The site on this Streptomyces cupin domain-containing protein poses a problem of mixed chemistry. Small polar side chains, exposed backbone, nonpolar groups and charges of both signs lie close together, and an antibody Fv must complement them while offsetting the cost of displacing water.

Target sequence: MRVNTPGEADVFTTATGAMTSLATPSRGTSEVSAWTVHMPAHSRGPLHSVDREQVWLPLSGTLTIEVDGEDRSVAPGQAAILPAGEPRQIRTGEEAAEVVVCMANHCLATVTATGEVRQVPWTE

Starting Fv: VH: QVQLVQSGAEVKKPGASVKVSCKAFGYTFTDYAMHWVRQAPGQGLEWVGWIVINSGETNYAQKFQGRVTMTRDTSISTAYMELSRLRSDDTAVYYCARSADPYIAPNDLKYWGQGTMVTVSS VL: DIQMTQSPSSVSASVGDRVTIACRASQSIYSFLNWYQQRPGKAPQLLIYAASKLQSGVPSRFSGSGSGTDFTLTINSLQPEDFATYYCQQGLSNSVTFGGGTKLEIK

Predicted starting complex, target first:
Amino acid sequence: MRVNTPGEADVFTTATGAMTSLATPSRGTSEVSAWTVHMPAHSRGPLHSVDREQVWLPLSGTLTIEVDGEDRSVAPGQAAILPAGEPRQIRTGEEAAEVVVCMANHCLATVTATGEVRQVPWTE
Amino acid sequence: QVQLVQSGAEVKKPGASVKVSCKAFGYTFTDYAMHWVRQAPGQGLEWVGWIVINSGETNYAQKFQGRVTMTRDTSISTAYMELSRLRSDDTAVYYCARSADPYIAPNDLKYWGQGTMVTVSS
Amino acid sequence: DIQMTQSPSSVSASVGDRVTIACRASQSIYSFLNWYQQRPGKAPQLLIYAASKLQSGVPSRFSGSGSGTDFTLTINSLQPEDFATYYCQQGLSNSVTFGGGTKLEIK
Repeated sequence: MRVNTPGEADVFTTATGAMTSLATPSRGTSEVSAWTVHMPAHSRGPLHSVDREQVWLPLSGTLTIEVDGEDRSVAPGQAAILPAGEPRQIRTGEEAAEVVVCMANHCLATVTATGEVRQVPWTE
Repeated sequence: QVQLVQSGAEVKKPGASVKVSCKAFGYTFTDYAMHWVRQAPGQGLEWVGWIVINSGETNYAQKFQGRVTMTRDTSISTAYMELSRLRSDDTAVYYCARSADPYIAPNDLKYWGQGTMVTVSS
Repeated sequence: DIQMTQSPSSVSASVGDRVTIACRASQSIYSFLNWYQQRPGKAPQLLIYAASKLQSGVPSRFSGSGSGTDFTLTINSLQPEDFATYYCQQGLSNSVTFGGGTKLEIK
């Protein structure tokens, strides 16, 4: 059994929020990855897809997630299941959000606007 | 399209401060972070830090902690880098640069300003 | 910080030559490695991203390879306009770092 405590090197800050890697392949997982996301209030991420299914579990704050043209609110106590390969955009409103994200190990993300495909650093 | 236009050259004395501006065009300014990179004459590229435009959160290279301040004014789509207590070895071209993507590739510096020469001499 | 080491620091080569530039990271950066070209008096330009992907408009004579800690930029048929300095840069961590640069001079 392994317990990971994140340090500064485990935090990845982007224009849309900060991700803290907790359990990923380089941190000892063989099957499942998990990290936290902090999104500031009034934030929106880009439209993108990931080639793995993801589960997004808000711990605080409410997310709006657009998938296939449909907006859905996801609040603490709920879970969003985001399909592999389908574009999504994630937004916050009045409150910042703290979210746990889980998926299978290893993914590639696609930026919908450009078609660019990349590894995602906080998931490895 | 995407353009970053920087303020003009500055000549400063040791101990002074300089504030360089970077005005952004052709994209939603608040969706991205802005990086600052400097290059002393005849030397390599040195990352100074970055600012998340939406939140104002900053991250500075350790070398510049305590001397650099990055800010922005979203009403005019302009980022700023201020460097204080200038020394002669701060003489460099200072570039602003925006990432290719705000999320997946925040550190792929695709768009660059033209650079601002800052000369520190007595 | 993740240290990036480039070699060689300079290269002299003729038009038509194949040139290889190496970049080594102090710890694994997976494929989060960029290459920049900087011509004299100009801002750097992103040349290659994600270790091996060419930025739009970059000629196919440029290629990048590697993953983990060891990366290579290759120019397969050197042209006069390739006279420039080349920098690698890790994009993995919150604290961005560049290699020391490789100056390519044409004989």

All structures and binding outcomes described here are computed rather than measured. Numbering is sequential along each chain and follows no antibody scheme. Binder residues are marked heavy-chain or light-chain, and unmarked residues belong to the target. Each round edits the current lead, initially the starting Fv.

In round 1, owing to light-chain F to L at position 32, the predicted complex weakens greatly. In CDR-L1, the phenylalanine lies against target Q119, V120 and P121, whereas leucine keeps only P121. Hydrogen bonds from light-chain K53 to the V117 backbone and from light-chain N94 to the V11 backbone also disappear. The broad ring probably helps seat the whole light chain.

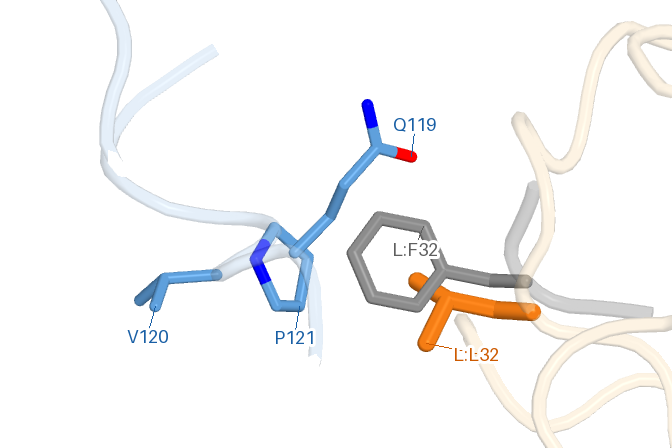
Light-chain F to L at position 32 beside target Q119, V120 and P121, with the old side chain gray, the new one orange and target residues blue. Only one of the repeated predictions is pictured each time, with dashes for its possible hydrogen bonds; the description keeps to bonds found in a majority of the models.

In round 2, with light-chain S to I at position 31 introduced, predicted affinity falls sharply. This CDR-L1 serine only grazes Q119. The variant cannot be placed reliably on the target, so crowding by the branched isoleucine is only a conjecture.

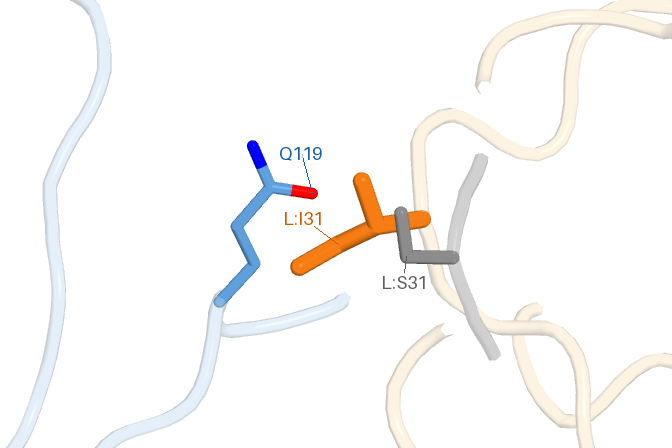
Light-chain S to I at position 31, with target Q119.

The round 3 binder, with heavy-chain D to I at position 108 and light-chain Y to A at position 49, is a far weaker predicted hit than the current lead. Both original residues engage R118, the CDR-H3 aspartate by a salt bridge and the framework tyrosine by packing. The replacements offer neither charge nor ring, but no dependable bound structure emerges, and the loss cannot be assigned to either edit.

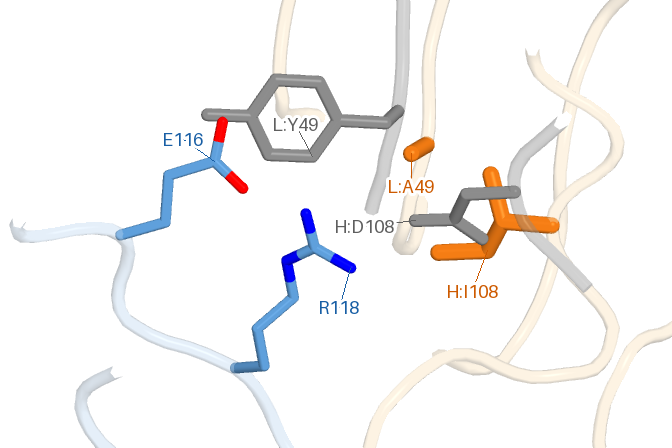
Light-chain Y to A at position 49 and heavy-chain D to I at position 108, with target E116 and R118.

Benchmarked against the current lead, the round 4 variant, heavy-chain A to F at position 33, ranks higher for predicted binding. The CDR-H1 alanine scarcely reaches A15, while phenylalanine lies along T13, T14 and A15, apparently filling unused space. Elsewhere, light-chain Y49 gains a hydrogen bond to E116, heavy-chain Y103 shifts from M19 toward T16, and heavy-chain D31 loses its salt bridge with R44. The edit is carried forward.

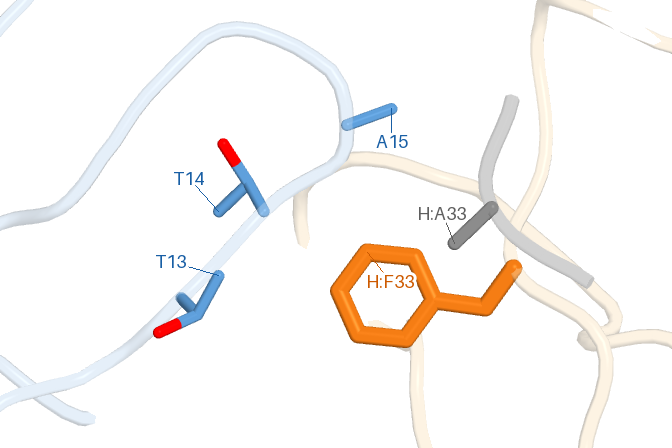
Heavy-chain A to F at position 33, with target T13, T14 and A15.

In round 5, under light-chain S to Y at position 31, the interface is expected to become weaker. Tyrosine packs against Q119 and E124 and hydrogen-bonds to the latter, but packing is lost between light-chain Y49 and E116 and between light-chain L92 and P121. Together with the isoleucine result, this suggests that bulk here disturbs the fit of neighbouring residues.

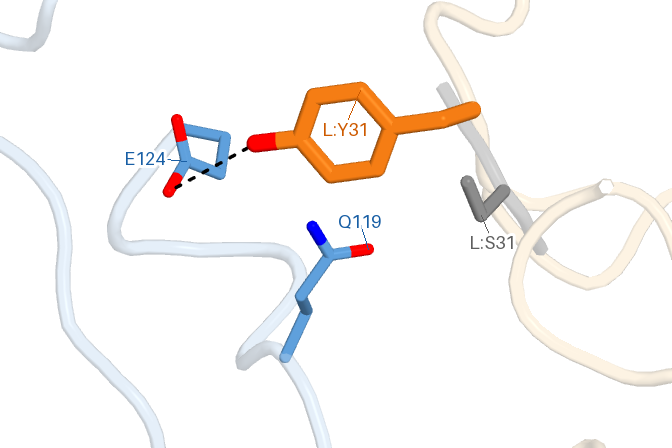
Light-chain S to Y at position 31, with target Q119 and E124.

In silico, the round 6 edit, heavy-chain Y to I at position 103, should lower affinity. The CDR-H3 tyrosine rests on T16, G45 and P46 and hydrogen-bonds to the R44 backbone. Isoleucine contacts T14, T16 and P46 but gives up G45 and the hydrogen bond. Either the flat ring or its hydroxyl could be what is missed.

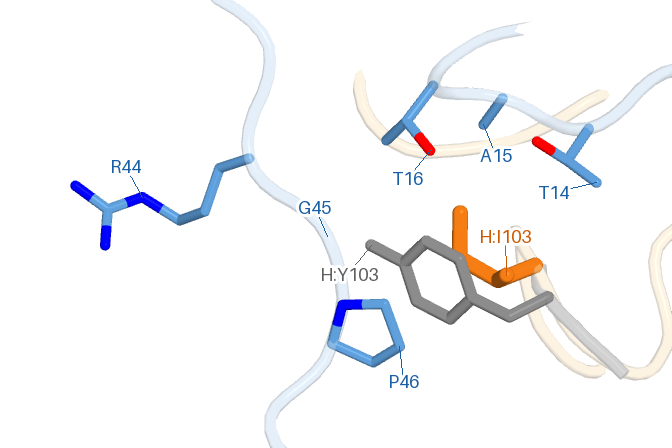
Heavy-chain Y to I at position 103, with target T14 to T16 and R44 to P46.

In round 7, owing to heavy-chain D to R at position 108, the modelled complex weakens. Arginine pairs with E116 but puts a positive charge beside R118, the aspartate's former partner. Heavy-chain D101 picks up a salt bridge with R118, yet light-chain Y49 loses its hydrogen bond to E116 and its packing against R118. Repulsion and these losses plausibly outweigh the new ion pairs.

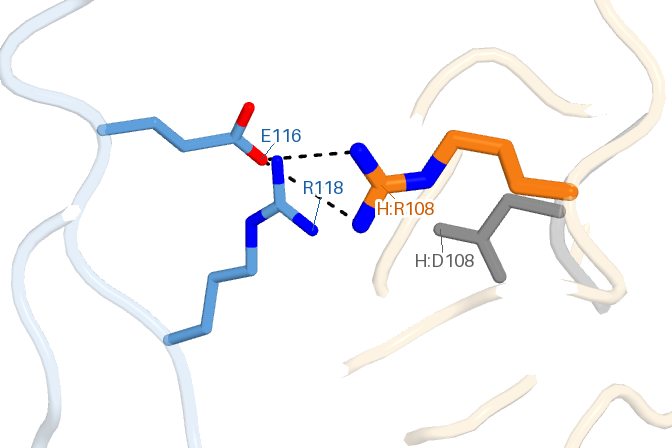
Heavy-chain D to R at position 108, with target E116 and R118.

In round 8, with heavy-chain V to A at position 52 introduced, computed affinity falls. The CDR-H2 valine covers A15, whereas alanine makes no lasting contact, and the hydrogen bond from light-chain Y30 to S26 is also lost. Even this small nonpolar contact appears to be useful.

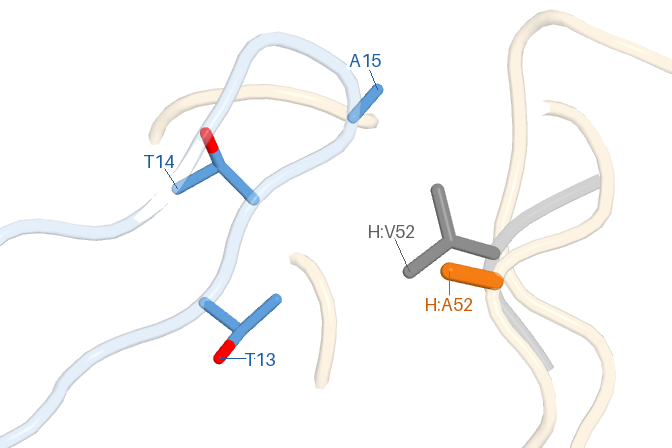
Heavy-chain V to A at position 52, with target T13, T14 and A15.

The round 9 binder, with light-chain Y to L at position 49 and light-chain L to V at position 92, is a weaker predicted hit than the current lead. At position 49, leucine only brushes E116 and R118, surrendering the tyrosine's packing and its hydrogen bond to E116. In CDR-L3, the shorter valine likewise withdraws from F12 and P121. Lost reach at either position could explain the result.

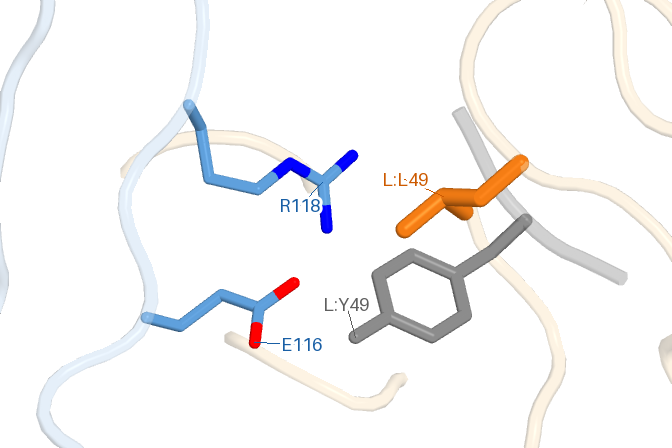
Light-chain Y to L at position 49, with target E116 and R118.

Benchmarked against the current lead, the round 10 variant, heavy-chain Y to F at position 103, ranks about equally for predicted binding. Phenylalanine preserves the packing against T16, G45 and P46 without the hydrogen bond to R44. Read alongside isoleucine, this implies that the ring matters more than the hydroxyl. The current lead keeps its tyrosine.

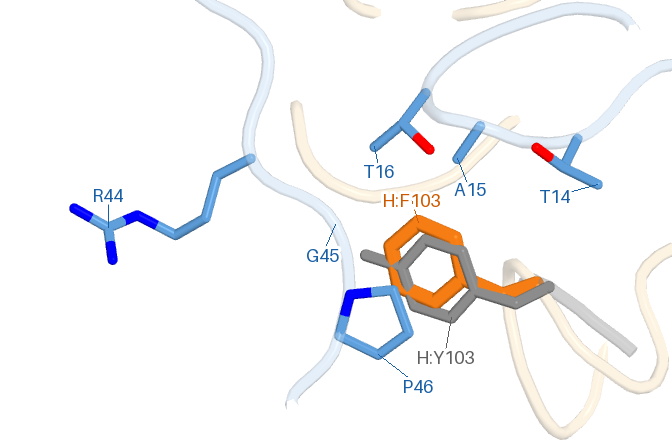
Heavy-chain Y to F at position 103, with target T14 to T16 and R44 to P46.

In round 11, under heavy-chain W to H at position 50 and light-chain F to L at position 32, the interface is expected to become much weaker. In the current lead, the CDR-H2 tryptophan lies against T13, and the phenylalanine against Q119 and P121. The variant yields no trustworthy binding geometry. Because the leucine edit alone is very costly in round 1, the effect of histidine remains unresolved.

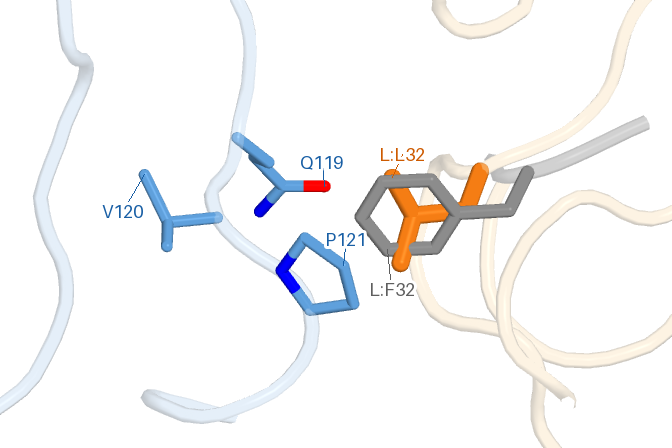
Light-chain F to L at position 32, with target Q119, V120 and P121.

In silico, the round 12 edit, heavy-chain I to F at position 104, should raise affinity. This CDR-H3 isoleucine touches V111 and R118, whereas phenylalanine reaches H48, A109, V111, V120 and W122. The larger ring probably fills this aromatic and aliphatic patch more completely. Neighbouring heavy-chain Y103 also trades T16 for T14 and W122. The edit joins heavy-chain F33 in the current lead.

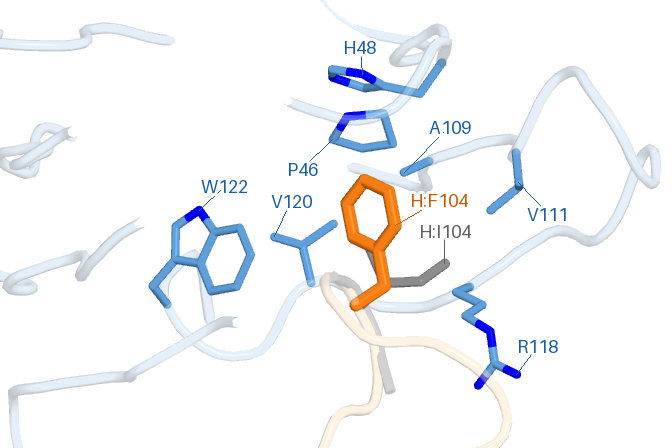
Heavy-chain I to F at position 104, with target P46, H48, A109, V111, R118, V120 and W122.

In round 13, owing to heavy-chain F to A at position 33, the predicted complex weakens greatly. The reversion removes packing along T13, T14 and A15, leaving a marginal contact with A15. New contacts elsewhere, including heavy-chain W50 against T14 and a hydrogen bond from heavy-chain N54 to the H42 backbone, do not compensate. The rings at heavy-chain positions 33 and 104 thus seem to do separate jobs.

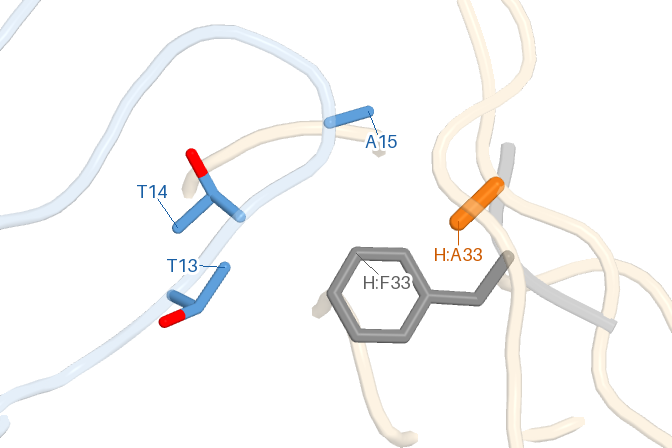
Heavy-chain F to A at position 33, with target T13, T14 and A15.

In round 14, with heavy-chain Y to H at position 103 and light-chain Y to F at position 30 introduced, predicted affinity rises. Histidine retains packing against T14, P46 and W122, drops M19, and hydrogen-bonds to T14 and T16. Its compact polar ring may suit the threonine hydroxyls. In CDR-L1, phenylalanine replaces the hydrogen bond to S26 with packing and stays against E124, which light-chain F32 now also reaches. Both edits are carried forward, though neither can be credited alone.

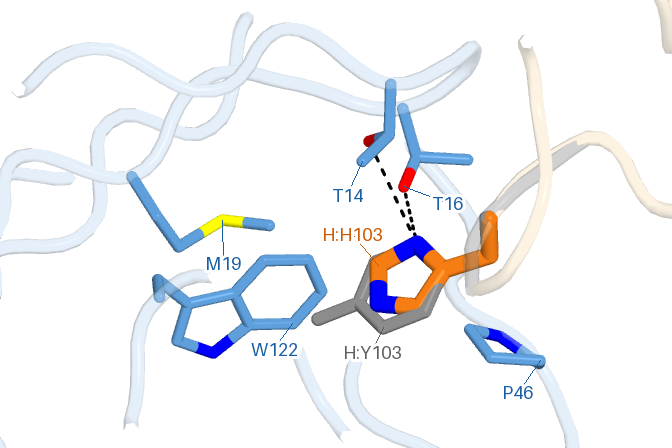
Heavy-chain Y to H at position 103, with target T14, T16, M19, P46 and W122.

The round 15 binder, with heavy-chain E to A at position 57, is predicted to be a comparable hit to the current lead. The CDR-H2 glutamate only skims T13 and alanine has no persistent contact, consistent with a peripheral position. The edit is not retained.

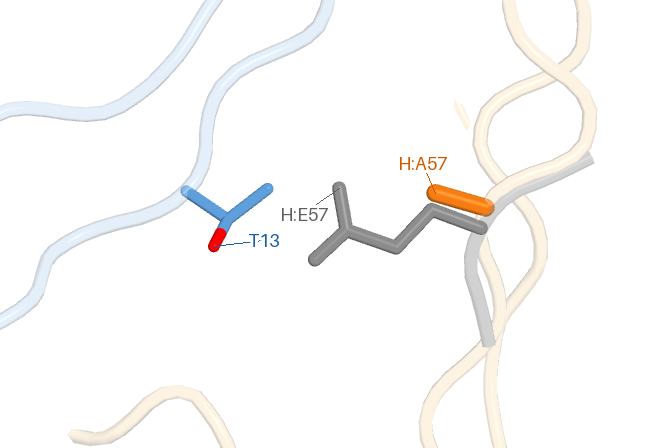
Heavy-chain E to A at position 57, with target T13.

The best design overall is that of round 14, which differs from the start by heavy-chain F33, H103 and F104 and light-chain F30. Its predicted binding is far better than that of the starting Fv, and its interface is modelled with confidence.

Final Fv: VH: QVQLVQSGAEVKKPGASVKVSCKAFGYTFTDYFMHWVRQAPGQGLEWVGWIVINSGETNYAQKFQGRVTMTRDTSISTAYMELSRLRSDDTAVYYCARSADPHFAPNDLKYWGQGTMVTVSS VL: DIQMTQSPSSVSASVGDRVTIACRASQSIFSFLNWYQQRPGKAPQLLIYAASKLQSGVPSRFSGSGSGTDFTLTINSLQPEDFATYYCQQGLSNSVTFGGGTKLEIK

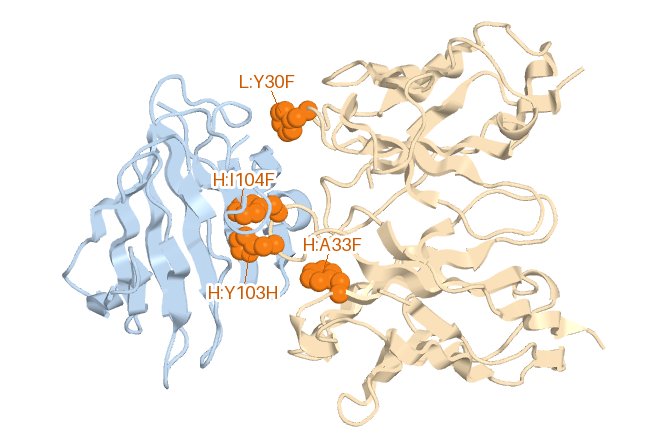
The whole final complex, with the target pale blue, the binder pale orange and side chains that differ from the start as orange spheres.

For this target, the predictions favor aromatic rings at the main packing positions: heavy-chain F33 along T13 to A15, heavy-chain F104 among H48, V111, V120 and W122, and light-chain F32 over Q119 and P121. Heavy-chain position 103 also appears to need a ring, with histidine offering hydrogen bonds to the threonines, although it is tested only together with light-chain F30. Heavy-chain V52 supplies nonpolar cover for A15, and acidic heavy-chain D108 complements R118. Heavy-chain W50 and light-chain Y49 and L92 seem worth keeping, on the evidence of paired edits only. Hydrogen bonds to the target backbone from heavy-chain P102 and light-chain K53 and N94 appear in both the starting and final models but are not tested directly.

The predictions argue against shrinking the packing residues to smaller aliphatic side chains, placing a positive charge beside R118, and adding bulk at light-chain position 31. They favor new contacts that fill open space while leaving the surrounding fit largely intact.